The target was a cyclic nucleotide-binding domain-containing protein.

Target sequence: MSEPTHLNNEIRDWLMDCGLFNQLLPADFAAASGYFSISTIAQGEEIFHEGDAGSFMCIIHTGQVAVQKTTGDGQLVTIATLRSGRSFGEMAVLDGERRSASCVAASNCQLLNLGKDSLEKMLNDAPKIAAKIIRALAVSLSKRLRMADGQLLAQQV

Starting minibinder: MRELLRRFAFPPPTTPEGVRAALEVLAELAGRYAMVRREEGSGLHEEVRESVEAFLEAFRASQ

A model of the two together, with the target as the first chain:
């Protein structure tokens, strides 16, 4: 017994609540639950820092996360605030690069986490589930690119 | 561009090999997206967007 059933059921339910994985079936969520973990972060606590080596991504179940970058004069500037259902930190898991921004809890947060090692295990042990996760991450990236297009057009008008 | 389009002909993502190939392509697209954000290159933005859409179409075709 590596993990309590209550924790797996909670992770499954949180995965089902986020829109990122809307192509998964109920059985898929149960299978995926063993690869994710939950963390609770108090308001004001840093989740990770710009320049850190990254090994996990997060999905916000509850709360808000501020994305911050350091300006040329060393001050932190919040460039986005992410709400429930949003993901962050996935680029470090995908490409192994260092964190491009800091992420700080703007309120008390409950997060789902997926580690790079867990994704590797999923890829080998449950490739059909891993494919669905990868597809969802690609959809997320596509949305970000399309939103940027809309902003550019609005600015030009 | 042609090199990126060639990579979208990966095996169906139902095997570990196919999923790893898809992950590698997505990782490259993610890296290019990071360049778009940093460089603010308008031509690169459109190219990356089209490549991500092609990636997703390959998934739809493979089920």
């Amino acid at each position: 017994m590596s993990e309590p059933t209550h924790l797996n059921n909670e992770i499954r339910d949180w995965l089902m609540d986020c829109g990122l994985f809307n192509q998964l079936l109920p059985a898929d969520f149960a299978a995926a639950s063993g690869y994710f973990s939950i963390s609770t972060i108090a308001q004001g606590e840093e989740i990770f820092h710009e320049g850190d080596a990254g090994s996990f991504m997060c999905i916000i179940h509850t709360g808000q996360v501020a994305v911050q970058k350091t300006t040329g004069d060393g001050q932190l500037v919040t460039i986005a605030t992410l709400r429930s259902g949003r993901s962050f930190g996935e680029m470090a898991v995908l490409d192994g690069e260092r964190r491009s921004a800091s992420c700080v809890a703007a309120s008390n947060c409950q997060l789902l986490n997926l580690g790079k090692d867990s994704l590797e295990k999923m890829l080998n042990d449950a490739p059909k589930i891993a494919a669905k996760i990868i597809r969802a991450l690609a959809v997320s990236l596509s949305k970000r690119l399309r939103m940027a297009d809309g902003q550019l057009l609005a600015q030009q008008v | 561009m042609r090199e990126l389009l060639r990579r979208f002909a990966f095996p169906p993502p139902t095997t570990p090999e196919g999923v790893r190939a898809a992950l590698e392509v997505l990782a490259e697209l993610a890296g290019r997206y990071a360049m778009v954000r940093r460089e603010e290159g308008s031509g690169l933005h459109e190219e990356v967007r089209e490549s991500v859409e092609a990636f997703l179409e390959a998934f739809r075709a493979s089920q």

All structures and outcomes here were computed from models of the binding interface, not measured.

The first variant, p.Pro13Leu, had higher predicted affinity and became the baseline. In this binder loop, proline had grazed the target's Pro127 and Ala131, and leucine also brushed Lys128. Binder Arg20 gained a hydrogen bond to target Asn124. Such light contacts only partly explained the gain.

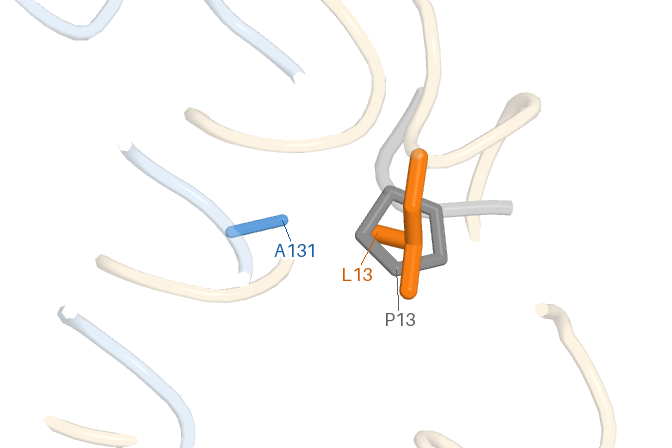
The p.Pro13Leu swap near Ala131, with the old side chain in gray, the new one in orange and target residues in blue. Throughout, dashed lines are the polar contacts of just the one model drawn; the text follows the consensus of the predictions, so the two can differ.

Together, p.Ala34Arg and p.Ser42Pro were predicted to be beneficial and were kept. Ala34, in binder helix 2, had made no lasting contact. Arginine reached an acidic target patch, forming a salt bridge with Asp95, lying against Glu97 and hydrogen-bonding to the Arg98 backbone. Loop position 42 stayed off the interface, though neither swap was tested alone.

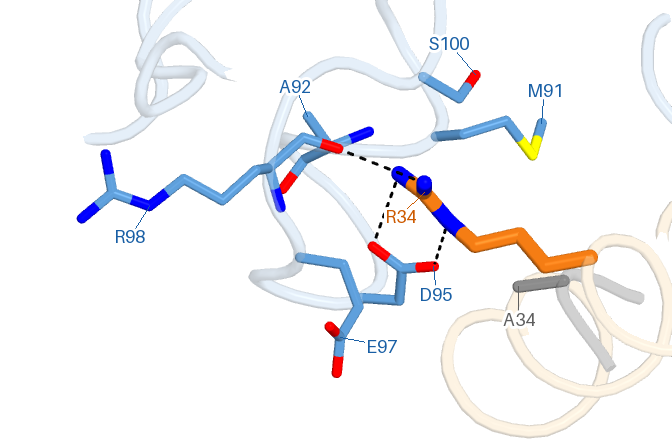
The p.Ala34Arg swap with target Asp95, Glu97 and Arg98.

With p.Val19Thr and p.His45Asp, predicted affinity was much lower. Threonine, in helix 2, kept most of valine's contacts. His45, in helix 3, had hydrogen-bonded to the target's Leu145 backbone and rested against Ala148, Asp149 and Leu152. Aspartate lost these contacts and put a negative charge beside Asp149, a plausible source of repulsion.

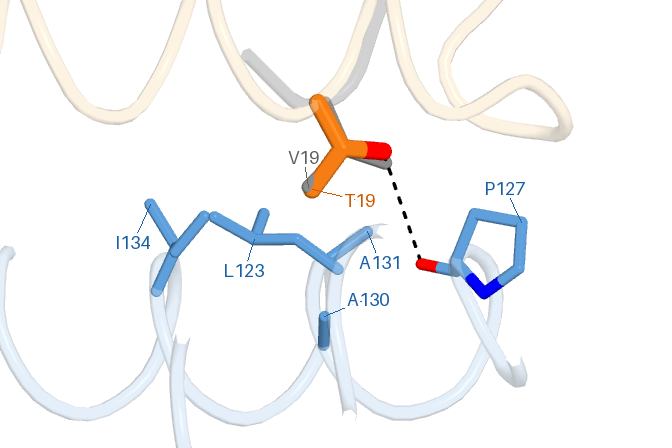
The p.Val19Thr swap with target Leu123, Pro127, Ala130 and Ala131.

The loop swap p.Thr14Ser was predicted to be neutral, leaving the baseline unchanged. Both residues lay against target Lys128, so threonine's methyl group seemed dispensable.

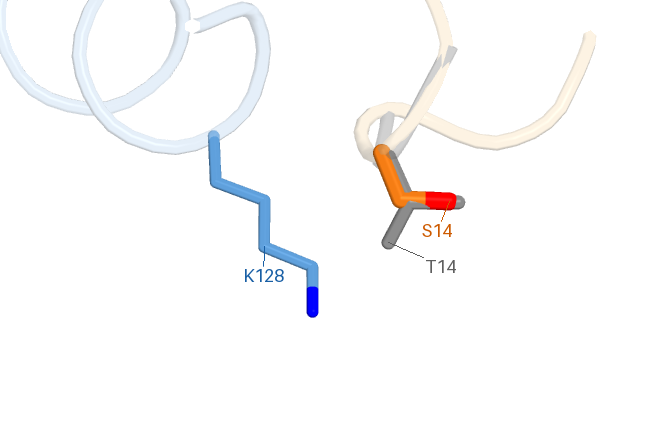
The p.Thr14Ser swap beside target Lys128.

In helix 3, p.Arg49Tyr was predicted to be strongly deleterious. Arginine had lain against target Leu145. A rigid ring may have fitted poorly there, but the variant could not be placed reliably on the target, so its contacts were unknown.

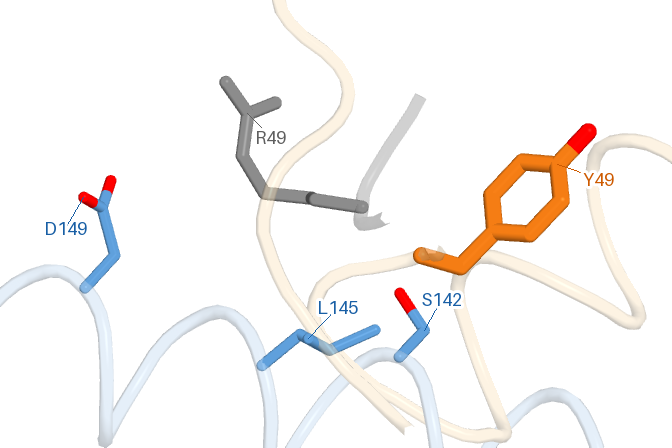
The p.Arg49Tyr swap, overlaid on the earlier design's pose, with target Ser142, Leu145 and Asp149.

Combining p.Thr14Ser, p.Val19Ala and p.Gly31Arg left predicted affinity about level, and the baseline stood. Valine had touched the target's Leu123, Pro127, Ala130 and Ala131, while alanine reached only Pro127. Ser14 just skimmed the target, and Arg31, in helix 2, settled against target Asp95, which glycine had grazed.

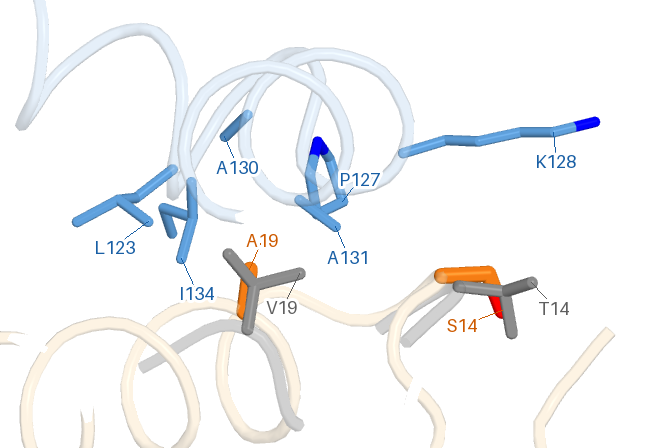
The p.Val19Ala and p.Thr14Ser swaps with target Leu123, Pro127, Lys128 and Ala131.

Alone, p.Val19Ala was also predicted to be neutral and was set aside. Alanine again kept only target Pro127, but binder Leu23 now met target Leu119 and Leu123, and binder Leu26 met target Ile134. This neighboring hydrophobic packing probably compensated for the smaller side chain.

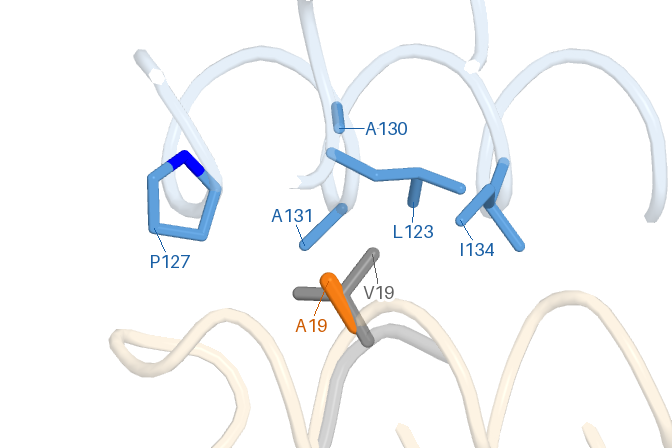
The p.Val19Ala swap with target Leu123, Pro127, Ala130 and Ala131.

Predicted affinity was far lower with p.Leu13Ile, p.Gly31Pro and p.Glu53Ala. Ile13 rested on target Ala131 and Pro31 on Asp95, while Ala53, in helix 3, lost glutamate's faint contact with target Ser142. Proline lacks a backbone hydrogen-bond donor and may have distorted helix 2, where Leu26 and Ala30 each lost a hydrophobic contact.

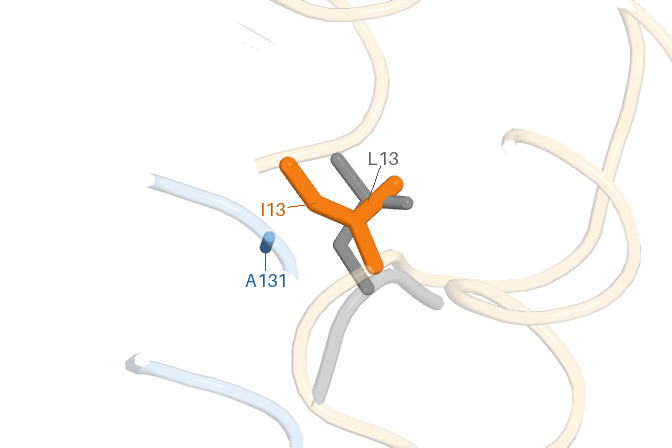
The p.Leu13Ile swap beside target Ala131.

The pair p.Gly31Arg and p.Arg49Glu was predicted to be neutral and was not kept. Arg31 hydrogen-bonded to the target's Asp95 backbone. Glu49 lay against target Leu145 as arginine had, suggesting that a flexible chain mattered more than charge here, although the swaps could have offset each other.

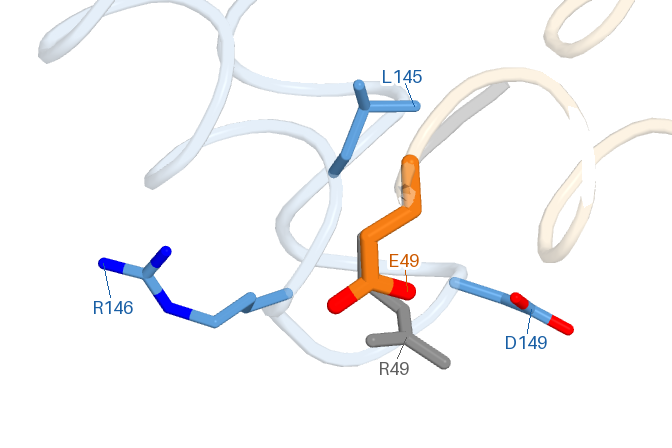
The p.Arg49Glu swap with target Leu145, Arg146 and Asp149.

A variant with p.Thr14Ser, p.Val19Ala and p.Phe59Met had higher predicted affinity and became the baseline. Ser14 stayed on target Lys128, and Ala19 came with the same repacking as before. In helix 3, flexible methionine kept phenylalanine's contacts with target Ile134 and Arg135 but released Ala131. The first two swaps had each been neutral, which pointed toward Met59, but it was never tested alone.

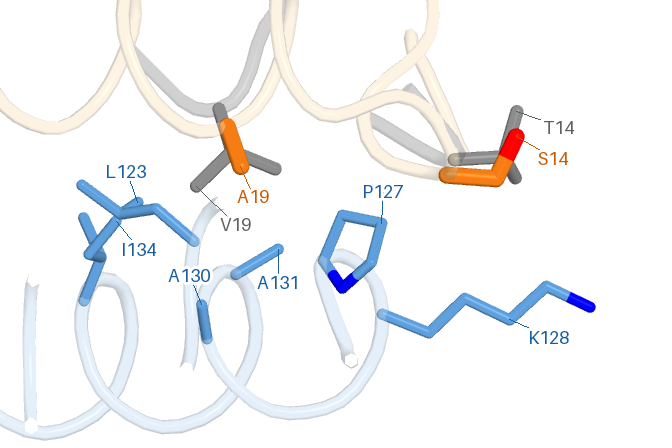
The p.Val19Ala and p.Thr14Ser swaps with target Pro127, Lys128, Ala130 and Ala131.

In helix 2, p.Ala27Ser, p.Gly31Arg and p.Arg32Tyr were together predicted to be beneficial, and all were carried forward. Where alanine and glycine had only brushed the target, Ser27 and Arg31 hydrogen-bonded to the backbones of Leu94 and Asp95, respectively. Position 32 remained out of contact. Binder Arg34 and Arg38 gained salt bridges to target Glu97, and binder His45 a hydrogen bond to target Asp149. This wider polar network plausibly explained the gain.

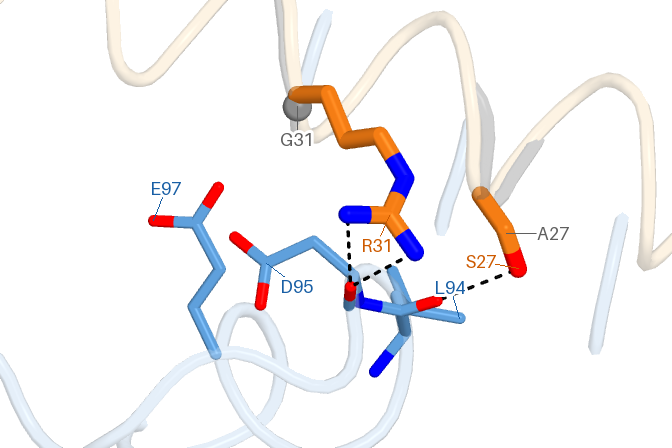
The p.Ala27Ser and p.Gly31Arg swaps with target Leu94, Asp95 and Glu97.

Reverting two positions with p.Leu13Pro and p.Ala19Val gave much lower predicted affinity. Proline made no lasting contact. Valine recovered its old partners, but binder Leu23 lost target Leu119, and binder His45 lost target Ala148 and its backbone hydrogen bond to Leu145. The loss was consistent with the earlier preference for Leu13.

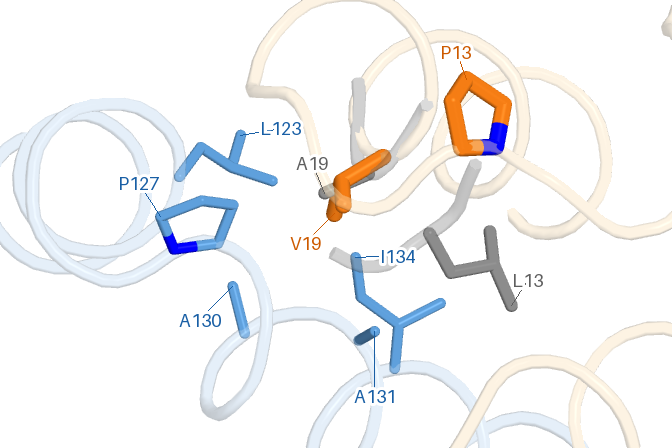
The p.Ala19Val and p.Leu13Pro swaps with target Leu123, Pro127, Ala130 and Ala131.

The combination of p.Leu13Ile, p.Arg20Tyr and p.Met59Phe was predicted to be highly deleterious. In helix 2, Tyr20 traded arginine's salt bridge with target Glu120 for packing on Leu123 and a hydrogen bond to Asn124. Ile13 and Phe59 both touched target Ala131, and Phe59 lacked methionine's contact with Ile134. Any of the three could have contributed.

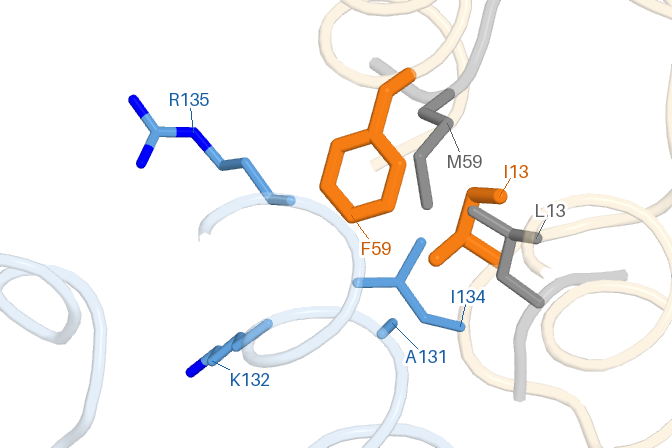
The p.Met59Phe and p.Leu13Ile swaps with target Ala131, Ile134 and Arg135.

For p.Ser27Glu, p.Arg34Tyr and p.His45Asn, predicted affinity was sharply lower. Glu27 gained a salt bridge to target Lys116 but lost serine's backbone hydrogen bond. Tyr34 made none of arginine's contacts with the acidic patch, and Asn45 kept only the hydrogen bond to target Asp149. Binder Arg31 and Arg38 also lost polar links, suggesting that the network had unraveled.

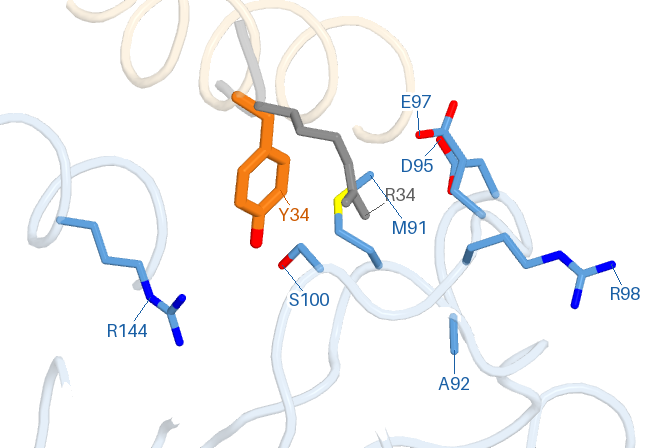
The p.Arg34Tyr swap with target Asp95, Glu97 and Arg98.

Next, p.Leu26Ile with p.Phe55Leu was predicted to be severely deleterious. Leu26, in helix 2, had packed against target Leu94, Ile134 and Ala138, and Phe55, in helix 3, against Ala138. Both replacements were hydrophobic, so shape probably mattered, but no trustworthy arrangement of the complex emerged to show how.

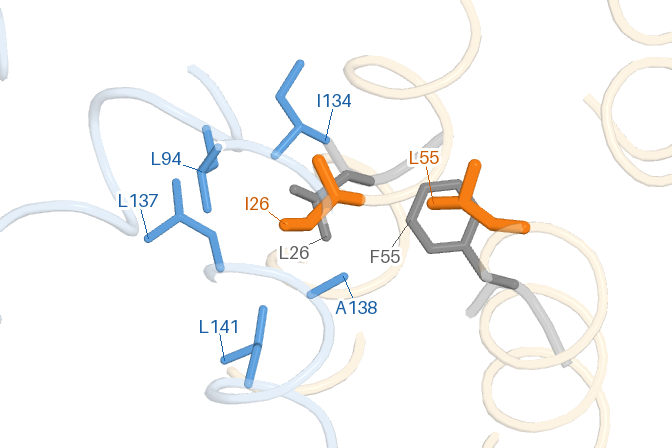
The p.Leu26Ile and p.Phe55Leu swaps with target Leu94, Ile134 and Ala138.

With p.Arg49Ile, predicted affinity was lower. In this baseline, arginine lay against target Leu145 and Arg146 and formed a salt bridge with Asp149. Isoleucine retained only Arg146. Taken with the tyrosine and glutamate variants, this suggested that the position suited a flexible polar chain able to lie along Leu145.

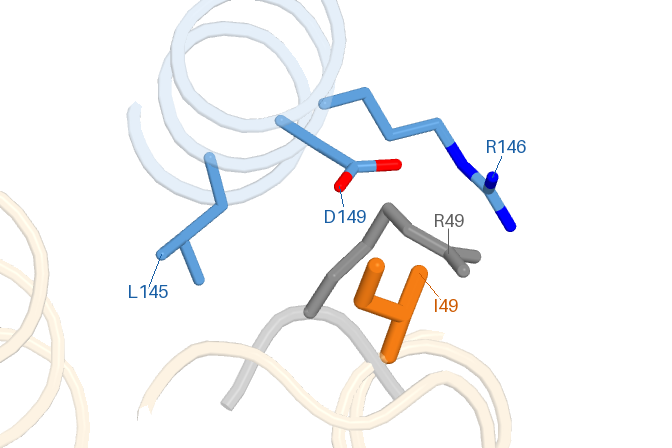
The p.Arg49Ile swap with target Leu145, Arg146 and Asp149.

Together, p.Leu23Tyr, p.Tyr33Trp and p.His45Asn gave far lower predicted affinity. In helix 2, Tyr23 kept leucine's partners and added target Leu94 and a hydrogen bond to the Val93 backbone. Trp33 matched tyrosine's contacts. However, Asn45 only skimmed the target, and binder Arg34 and Arg38 lost their salt bridges to target Glu97. The larger rings may have shifted the helix.

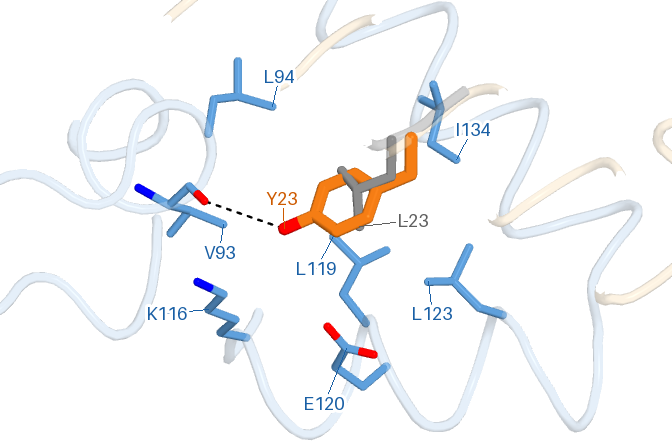
The p.Leu23Tyr swap with target Val93, Leu94, Leu119, Leu123 and Ile134.

The swaps p.Arg20Glu, p.Tyr33Ala and p.His45Phe were jointly predicted to be deleterious. Glu20 lost the salt bridge to target Glu120. Ala33 gave up most of tyrosine's packing on target Met91, Leu141, Arg144 and Leu145. Phe45 still covered target Ala148 and Asp149 but could not replace histidine's hydrogen bonds. Each loss could have played a part.

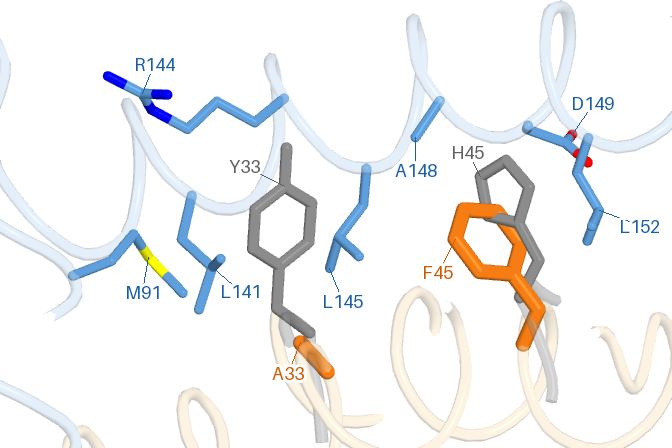
The p.His45Phe and p.Tyr33Ala swaps with target Met91, Leu141, Leu145 and Asp149.

The best design overall carried p.Pro13Leu, p.Thr14Ser, p.Val19Ala, p.Ala27Ser, p.Gly31Arg, p.Arg32Tyr, p.Ala34Arg, p.Ser42Pro and p.Phe59Met. Its predicted affinity was much higher than the starting design's, and its interface was modelled with confidence.

Final sequence: MRELLRRFAFPPLSTPEGARAALEVLSELARYYRMVRREEGPGLHEEVRESVEAFLEAMRASQ

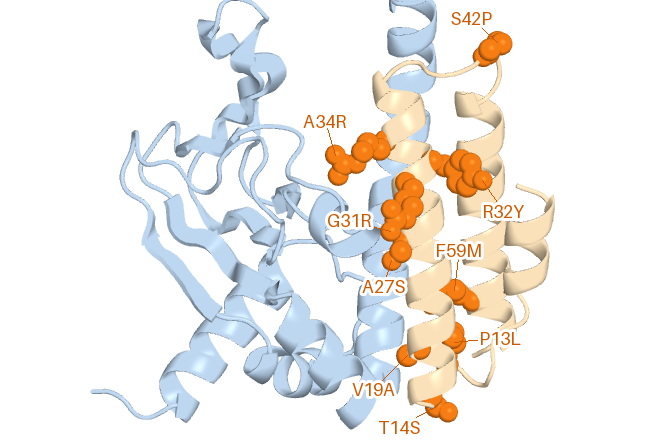
The final complex, with the target in pale blue, the binder in pale orange and side chains that differ from the start as orange spheres.

The predictions favored a closely fitted hydrophobic face with polar contacts around it. Binder Leu23, Leu26, Tyr33, Val52, Phe55, Leu56 and Met59 covered the target's Leu94, Leu119, Leu123 and the helix from Ile134 to Leu145. Leucine was preferred to proline at binder position 13, and small residues sufficed at 14 and 19.

At the target's Leu94 to Arg98 stretch, the favored binder offered a small hydrogen-bond donor at 27 and arginines at 31, 34 and 38. It also paired Arg20 with target Glu120. Near target Leu145 and Asp149, the models favored histidine at binder position 45, which both packed and hydrogen-bonded, and a flexible polar chain at 49.

The predictions argued against tyrosine or isoleucine at binder position 49. Less certainly, since these swaps came in groups, they disfavored replacing His45 (notably with an acid facing target Asp149), removing Arg20 or Arg34, putting proline inside helix 2, and reshaping the hydrophobic side chains at 23, 26, 33 and 55.